Interviewer: A phenylalanine sits on a strand in the binding site of our target, carbon monoxide dehydrogenase subunit G from Burkholderiales.

The target sequence is: MNITGERQLAVDRQAAWESLFDPAILQQCIPGCVSVEREDETRYRAVVVMAIGPVKARFSGTFAIADAQAPGRCRLVFEGSGGAAGLAKGGADVVLDPADGGTRLAYDAQAQVAGKLAQVGARLIEGVARKLAGEFFDRFETAVTAGQT

The starting design, a 71-residue minibinder, is: NNEFDFFFGMIAAELTKMLEELVENGGDSEEARRAREILRRFKKYREENNVTTGEEAAEALFEVIAKFLNQ

Here is the predicted structure of the unmutated complex.
């Protein structure tokens, strides 16, 4: 099942495109994120701090922005390992189109899980994926608008 | 480094938040009752296994949910 959404951005398409690859903007898009560093042309490292119940936890890992066709489309790619708990893969195809003095961003997100995490069930995982994708792009819209120059 | 991937951790954190919100807002619904029981088992598991790290907490949450849904 695909998780889709759209946002209207108050910047032109080139500015929106550049923002998608900006570590400072990406940091604002990820809840609990304390840093994002660009490792190469497509790869980034993120560190986040968040709560799992009463346990405050620090996590790190990498993500990528692949298949870039500037300035109009790319694919965000997340992979994760939880050791014995399994694997998670997520992605979002992103399309930018000029619209009404700004940019329409459309996304199509998907998630796949394996191992113990898969035993949590597809409905719960889809709910999590919908919330994470929505939050990311809500924050992206806010960060891009706040940075308007 | 000994890294638990941030994406996996984010999934665990969001699941916990969803369960907590359902308990807070769900009243007497079946969904709220199930969320309360999952969170009760998560707490018991953490206490019995001396869970103190984020990796341990994420693994505990997934284990508890998986066992709850398969019983």
């Amino acid at each position: 099942m695909n998780i889709t959404g759209e946002r209207q951005l108050a910047v032109d398409r080139q500015a929106a495109w550049e923002s998608l690859f900006d570590p400072a903007i990406l940091q604002q898009c990820i809840p609990g994120c304390v840093s994002v560093e660009r490792e190469d042309e497509t790869r980034y490292r993120a560190v986040v701090v968040m709560a799992i119940g009463p346990v405050k936890a620090r996590f790190s890992g990498t993500f990528a922005i692949a298949d870039a066709q500037a300035p109009g489309r790319c694919r965000l790619v997340f992979e994760g390992s939880g050791g014995a708990a399994g694997l998670a893969k997520g992605g979002a195809d992103v399309v930018l189109d000029p619209a009404d003095g700004g940019t329409r961003l459309a996304y199509d997100a998907q998630a796949q899980v394996a191992g113990k995490l898969a035993q949590v069930g597809a409905r719960l995982i889809e709910g999590v994926a919908r919330k994470l994708a929505g939050e990311f792009f809500d924050r992206f819209e806010t960060a891009v608008t706040a940075g308007q120059t | 480094n000994n890294e638990f991937d941030f994406f996996f951790g984010m999934i665990a954190a969001e699941l916990t938040k969803m369960l907590e919100e359902l308990v807070e807002n769900g009243g007497d619904s079946e969904e709220a009752r199930r969320a309360r029981e999952i969170l009760r088992r998560f707490k018991k598991y953490r206490e019995e296994n001396n869970v103190t790290t984020g990796e341990e907490a994420a693994e505990a949450l997934f284990e508890v949910i998986a066992k709850f849904l398969n019983q």

How do they meet?

Designer: That residue is the target's Phe59. The binder's opening loop and first helix lie against it and neighbouring strands, while its first and third helices reach the target's helical stretch from Lys116 to Lys131. None of these binders has been made or assayed, so every structure and outcome is a prediction.

Interviewer: What comes of p.Met10Val, in the binder's first helix?

Designer: It is predicted to be tolerated, with no real change. Valine still meets the target's Met50 and exchanges Ile30 for Leu132, perhaps an even hydrophobic trade. The starting design remains the best design so far.

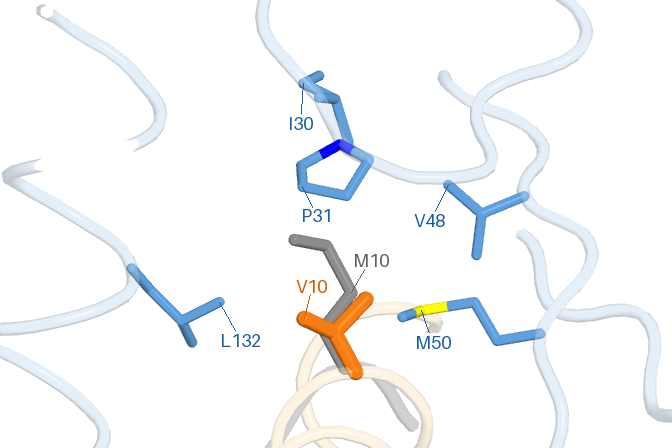
The site of p.Met10Val, with the old side chain gray, the new one orange, and target residues including Ile30, Met50 and Leu132 blue. The close-ups each come from a single predicted structure, whose polar contacts are dashed; the description keeps to bonds found in a majority of the models.

Interviewer: And p.Phe4Val in the loop, with p.Phe8Tyr in the first helix?

Designer: The pair is predicted to be neutral and is not kept. Val4 stays against the target's Phe59, leaves Gly82 and gains a backbone hydrogen bond to Ser60. Tyr8 retains only part of the old ring's footprint, at target Gly82, Ala85 and Leu117. Gains and losses may cancel.

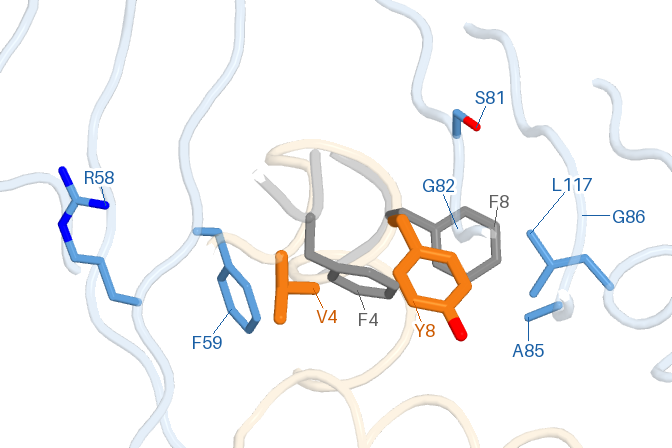
Mutations p.Phe4Val and p.Phe8Tyr, with target Phe59, Gly82, Ala85 and Leu117.

Interviewer: What about p.Glu20Tyr, further along that helix?

Designer: Tolerated, by prediction, but not adopted. Either side chain only grazes the target's Gly53, so the ring seems to have little to cover.

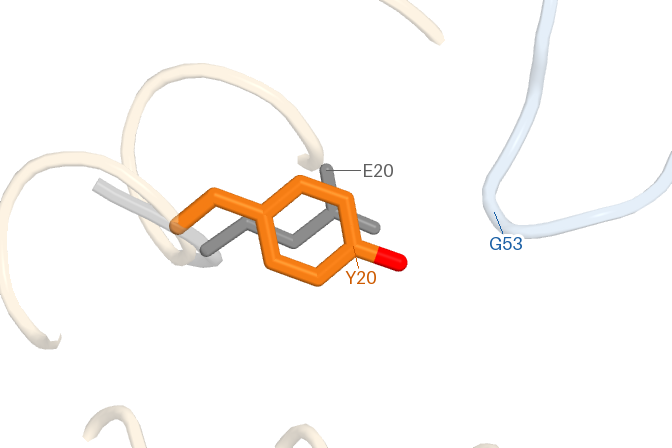
Mutation p.Glu20Tyr beside target Gly53.

Interviewer: How does p.Glu59Asp fare in the third helix?

Designer: No change is predicted, so glutamate stays. It skims the target's Gly82, Ala84 and Ala85, whereas the shorter aspartate forms a salt bridge with target Lys116. Such pairs often earn little when water competes for the charges.

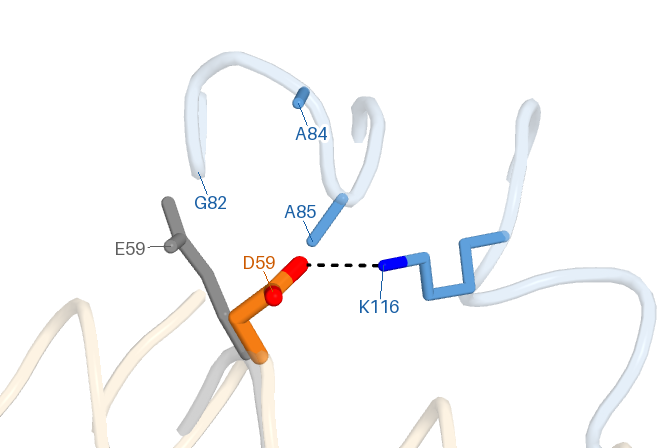
Mutation p.Glu59Asp, with target Gly82, Ala84, Ala85 and Lys116.

Interviewer: What does p.Phe8Arg do?

Designer: It is predicted to be tolerated, without a gain worth keeping. The phenylalanine spreads over the target's Ser81, Gly82, Ala85 through Ala88, and Leu117, while arginine holds only Ala88. The binder's Phe6 also loses its backbone hydrogen bond to target Ser60. The contacts don't explain why this costs so little.

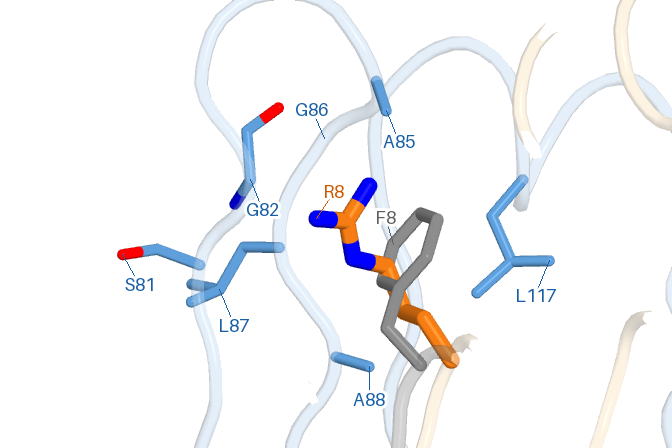
Mutation p.Phe8Arg among target Ser81, Gly82, Ala88 and Leu117.

Interviewer: And the step combining p.Asp5Lys, in the loop, with p.Phe8Lys?

Designer: The prediction is again neutral, and neither is retained. Lys5 gives up aspartate's backbone hydrogen bond to the target's Ser81, and Lys8 finds no lasting partner. The binder's Phe8 ring appears dispensable in this background.

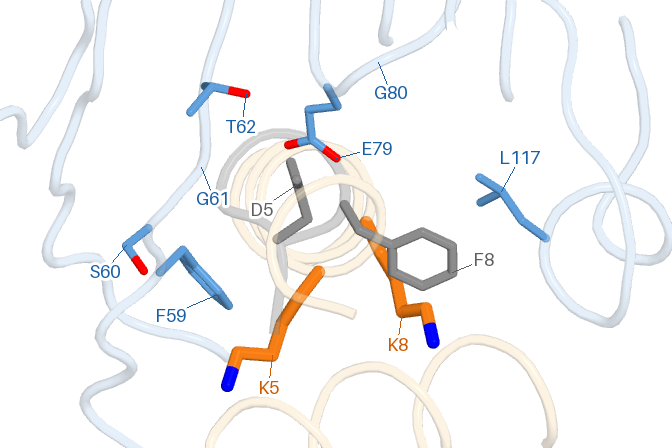
Mutations p.Asp5Lys and p.Phe8Lys, with target Phe59, Glu79, Gly80 and Leu117.

Interviewer: What of p.Arg46Ile in the second helix, with p.Ala57Met in the third?

Designer: Together they are predicted to be tolerated, leaving the starting design in place. Isoleucine rests on the target's Pro54 as arginine does. Methionine keeps alanine's contacts with target Ile52 and Val55 and also reaches Pro54, but covering more of this loop brings no evident reward.

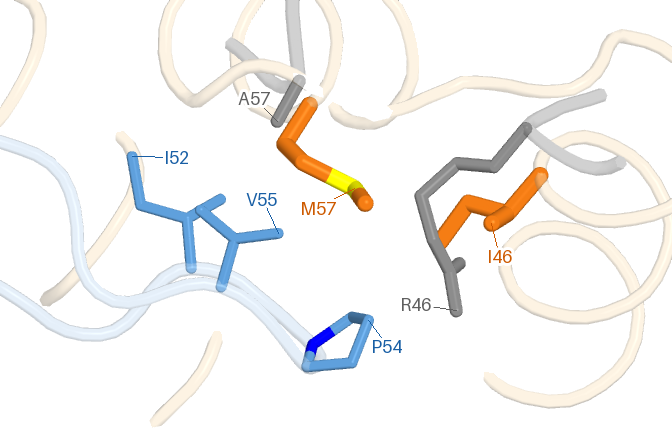
Mutations p.Arg46Ile and p.Ala57Met near target Ile52, Pro54 and Val55.

Interviewer: How does p.Phe7Ile fare in the first helix?

Designer: It is predicted to be advantageous and gives the best design so far. Phenylalanine spans the target's Phe78, Glu79 and Ala88 through Gly90, whereas isoleucine keeps just Phe78. The binder's Met10 gains target Leu132, though other contacts disappear. A compact, branched side chain may sit more comfortably against these strands, but the contacts alone don't establish why.

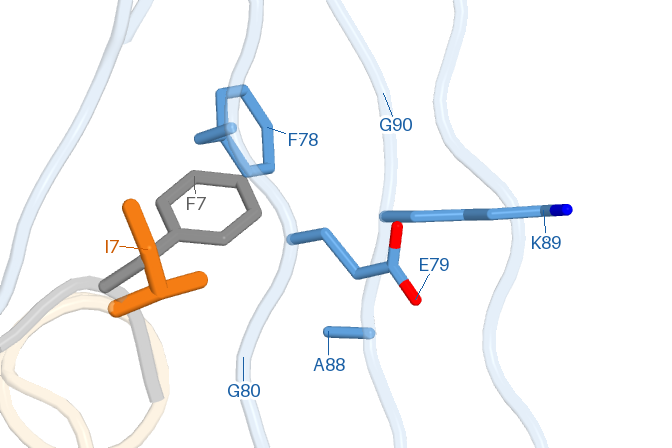
Mutation p.Phe7Ile, with target Phe78, Glu79, Ala88, Lys89 and Gly90.

Interviewer: On that design, what follows from p.Glu3His in the loop, with p.Phe8Ile?

Designer: This step is predicted to be advantageous, and both mutations carry forward. Binder position 3 only brushes the target before and after. Ile8 drops the ring's contacts with target Ala85, Gly86 and Leu117 and picks up Gly80, while the binder's Asp5 gains a hydrogen bond to the backbone of target Ser81. Glycine-rich strands allow a close approach, which may suit a shorter side chain, but neither mutation can take the credit alone.

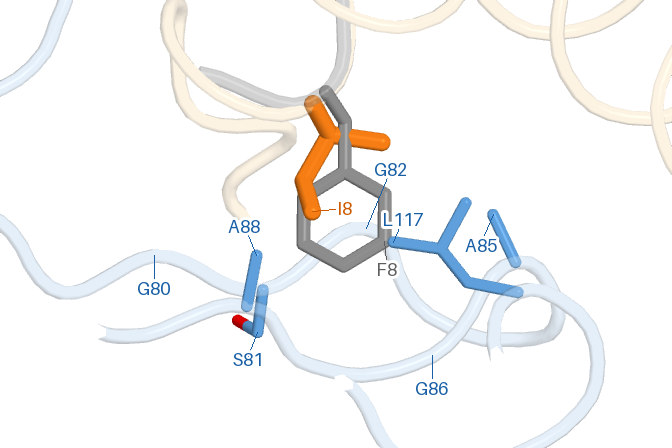
Mutation p.Phe8Ile among target Gly80, Ser81, Gly82 and Ala88.

Interviewer: What about p.Phe4Ile with p.Met10Leu?

Designer: They are predicted to be tolerated and are not kept. Ile4 holds the target's Phe59 and Gly82 but loses Ala85, and Leu10 holds target Met50 but loses Ile30. Other hydrophobic side chains seem able to serve here.

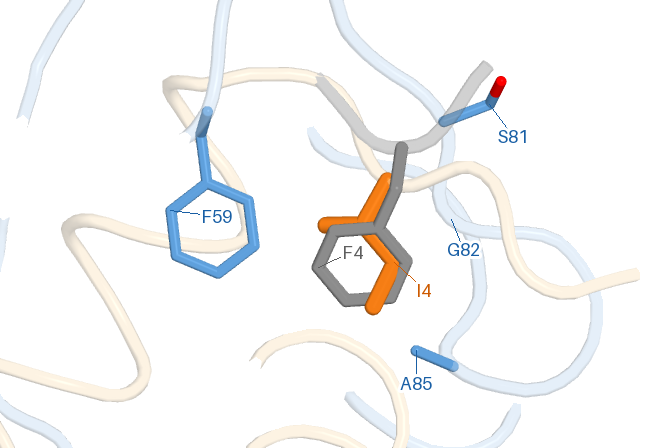
Mutation p.Phe4Ile, with target Phe59, Gly82 and Ala85.

Interviewer: And p.Glu31Asp in the second helix, with p.Ile65Thr in the third?

Designer: A neutral result is predicted, so the best design so far stands. Neither acid at binder position 31 engages the target. The smaller, polar threonine loosens isoleucine's contact with target Val120, apparently at little cost.

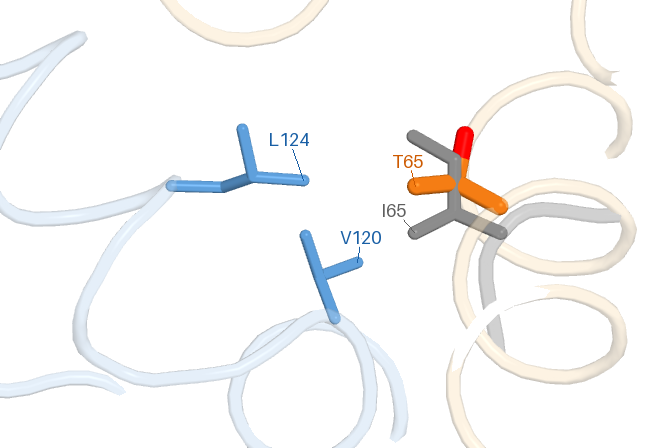
Mutation p.Ile65Thr beside target Val120 and Leu124.

Interviewer: What does p.Arg46Leu do?

Designer: It is predicted to be tolerated, with nothing gained, and arginine stays. Leucine leans on the target's Pro54 just as arginine and isoleucine do, suggesting that this contact needs no charge.

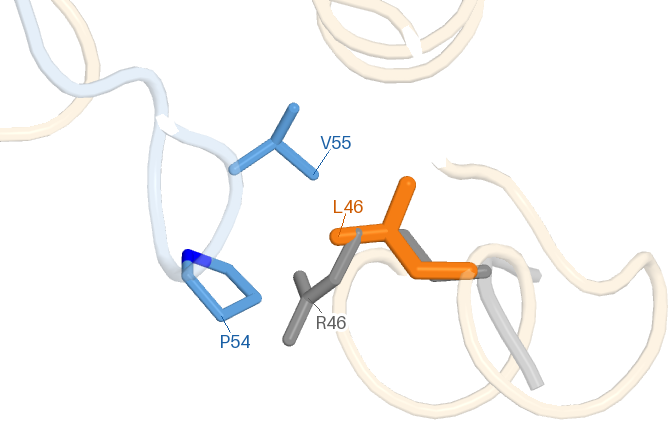
Mutation p.Arg46Leu beside target Pro54 and Val55.

Interviewer: How about p.Gly54Pro and p.Ala57Ile, both in the third helix?

Designer: That combination is predicted to be damaging and is dropped. Proline settles against the target's Ala57 and Phe59, which glycine hardly reaches, and isoleucine keeps the binder alanine's partners, target Ile52 and Val55. No lost contact explains the setback. Proline's rigid backbone or isoleucine's branching might disturb the helix, but their effects aren't separated.

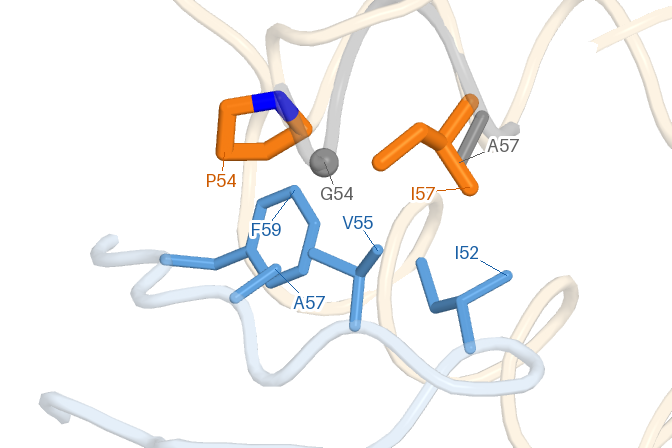
Mutations p.Gly54Pro and p.Ala57Ile, with target Ile52, Val55, Ala57 and Phe59.

Interviewer: In the first helix, what comes of p.Gly9Phe with p.Glu14Val?

Designer: The prediction is that they are tolerated, and neither carries forward. Where glycine makes only glancing contact, the ring covers the target's Met50, Ile52, Ala57 and Phe59. Valine meets target Val128, Lys131 and Leu132 as glutamate does. The extra coverage may be worth little, or be offset by the valine.

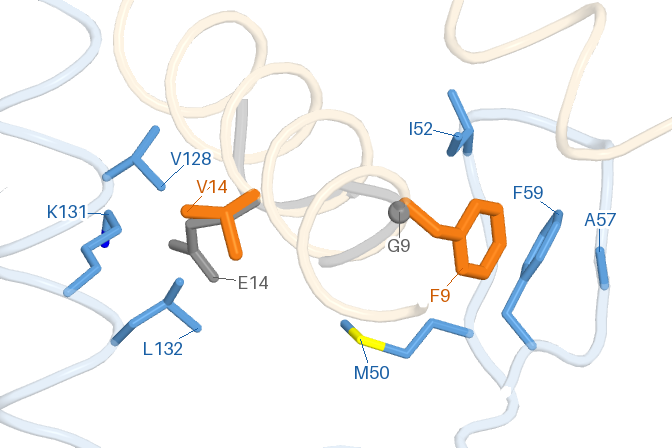
Mutations p.Gly9Phe and p.Glu14Val, with target Met50, Phe59, Val128 and Lys131.

Interviewer: And p.Phe6Ala with p.Gly9Pro, in the same helix?

Designer: The pair is predicted to be advantageous, and both join the best design so far. Ala6 sheds the ring's contacts with the target's Ala46, Val48 and Gly61 but keeps Phe59 and the backbone hydrogen bond to Ser60. Pro9 lies against target Met50 and Phe59, which glycine only skims, and the binder's Met10 shifts from target Ile30 and Met50 to Val48. Proline can suit the start of a helix and may steady this one, though either mutation could be responsible.

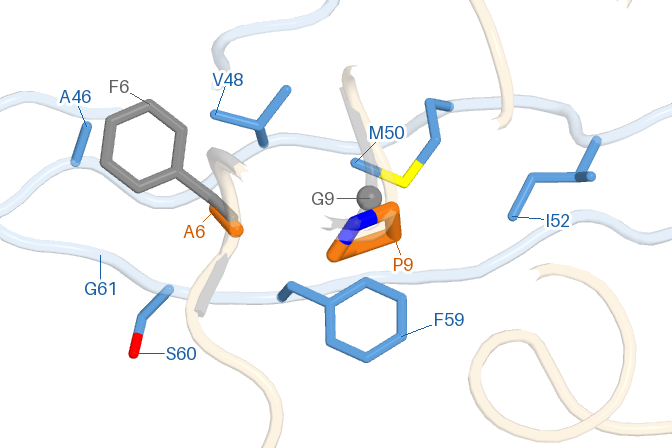
Mutations p.Phe6Ala and p.Gly9Pro, with target Val48, Met50, Phe59 and Ser60.

Interviewer: What happens with p.His3Gln and p.Ile7Ser?

Designer: They are predicted to be severely damaging and are discarded. Binder position 3 remains at the fringe. Ser7 still meets the target's Phe78 but loses Gly80 and Ala88, and the binder's Asp5 loses the hydrogen bond it gained to target Ser81. A small polar group on a hydrophobic patch is the likelier cause, although serine is not seen in isolation.

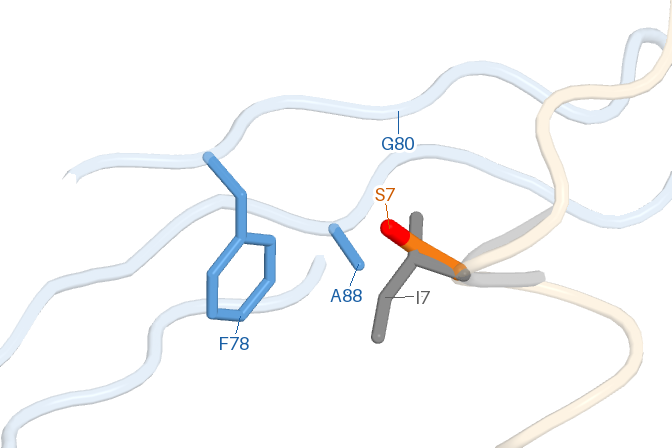
Mutation p.Ile7Ser, with target Phe78, Gly80 and Ala88.

Interviewer: What about p.Ile7Phe with p.Pro9Gly?

Designer: Restoring these starting residues is predicted to be damaging, so isoleucine and proline stay. Phe7 reaches the target's Lys89 and Gly90 but leaves Gly80, while Gly9 scarcely meets target Met50 and Phe59. The binder's Asp5 again loses its added hydrogen bond. This agrees with the earlier gain from isoleucine, without showing what proline contributes alone.

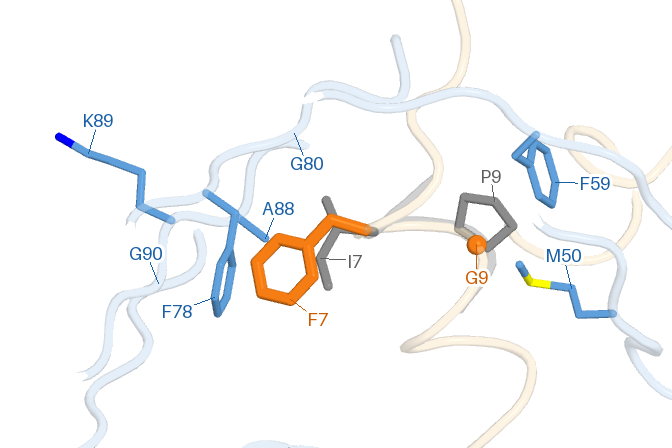
Mutations p.Ile7Phe and p.Pro9Gly, with target Met50, Phe59, Phe78 and Gly80.

Interviewer: Which design is best overall?

Designer: The one carrying p.Glu3His, p.Phe6Ala, p.Phe7Ile, p.Phe8Ile and p.Gly9Pro. It is predicted to be far better than the start, and its interface is modelled with confidence.

Its sequence is: NNHFDAIIPMIAAELTKMLEELVENGGDSEEARRAREILRRFKKYREENNVTTGEEAAEALFEVIAKFLNQ

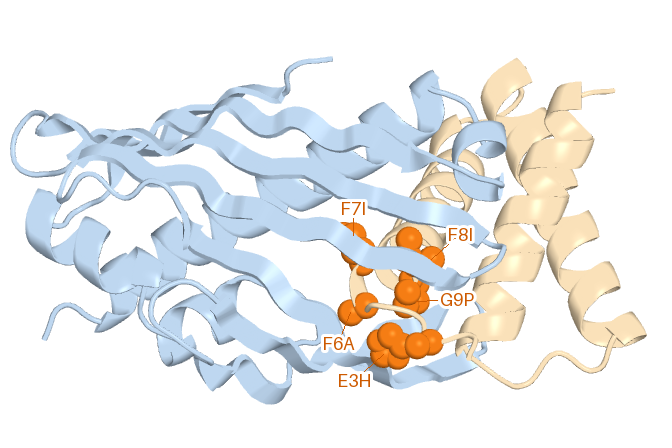
The whole final complex, with the target pale blue, the binder pale orange, and side chains that differ from the start as orange spheres.

Interviewer: So what does this target want from a binder?

Designer: The predictions favor compact, nonpolar side chains where the first helix begins. The clearest case is the binder's Ile7, against target Phe78, Gly80 and Ala88. Ile8 along the target's glycine-rich strands is favored in company with His3, and Ala6 and Pro9 are favored as a pair around target Phe59. Backbone hydrogen bonds join binder Asp5 to target Ser81 and binder Ala6 to target Ser60, while binder positions 4 and 10 accept several hydrophobic residues.

On the helical side, the binder's Ile11, Leu15 and Phe62 cover the target's Leu117, Val120, Leu124 and Val128. Binder Glu14 and Glu21 pair with target Lys131, and binder Glu63 with target Lys116. Most of these positions are never varied, so their preferences are inferred from the structure.

The predictions disfavor phenylalanine at binder position 7, probably a small polar residue there too, and proline at binder position 54 combined with isoleucine at 57. They give no reward for extra hydrophobic surface around the target's Pro54. Overall, they appear to favor a close fit against the strands over the broad reach of aromatic rings.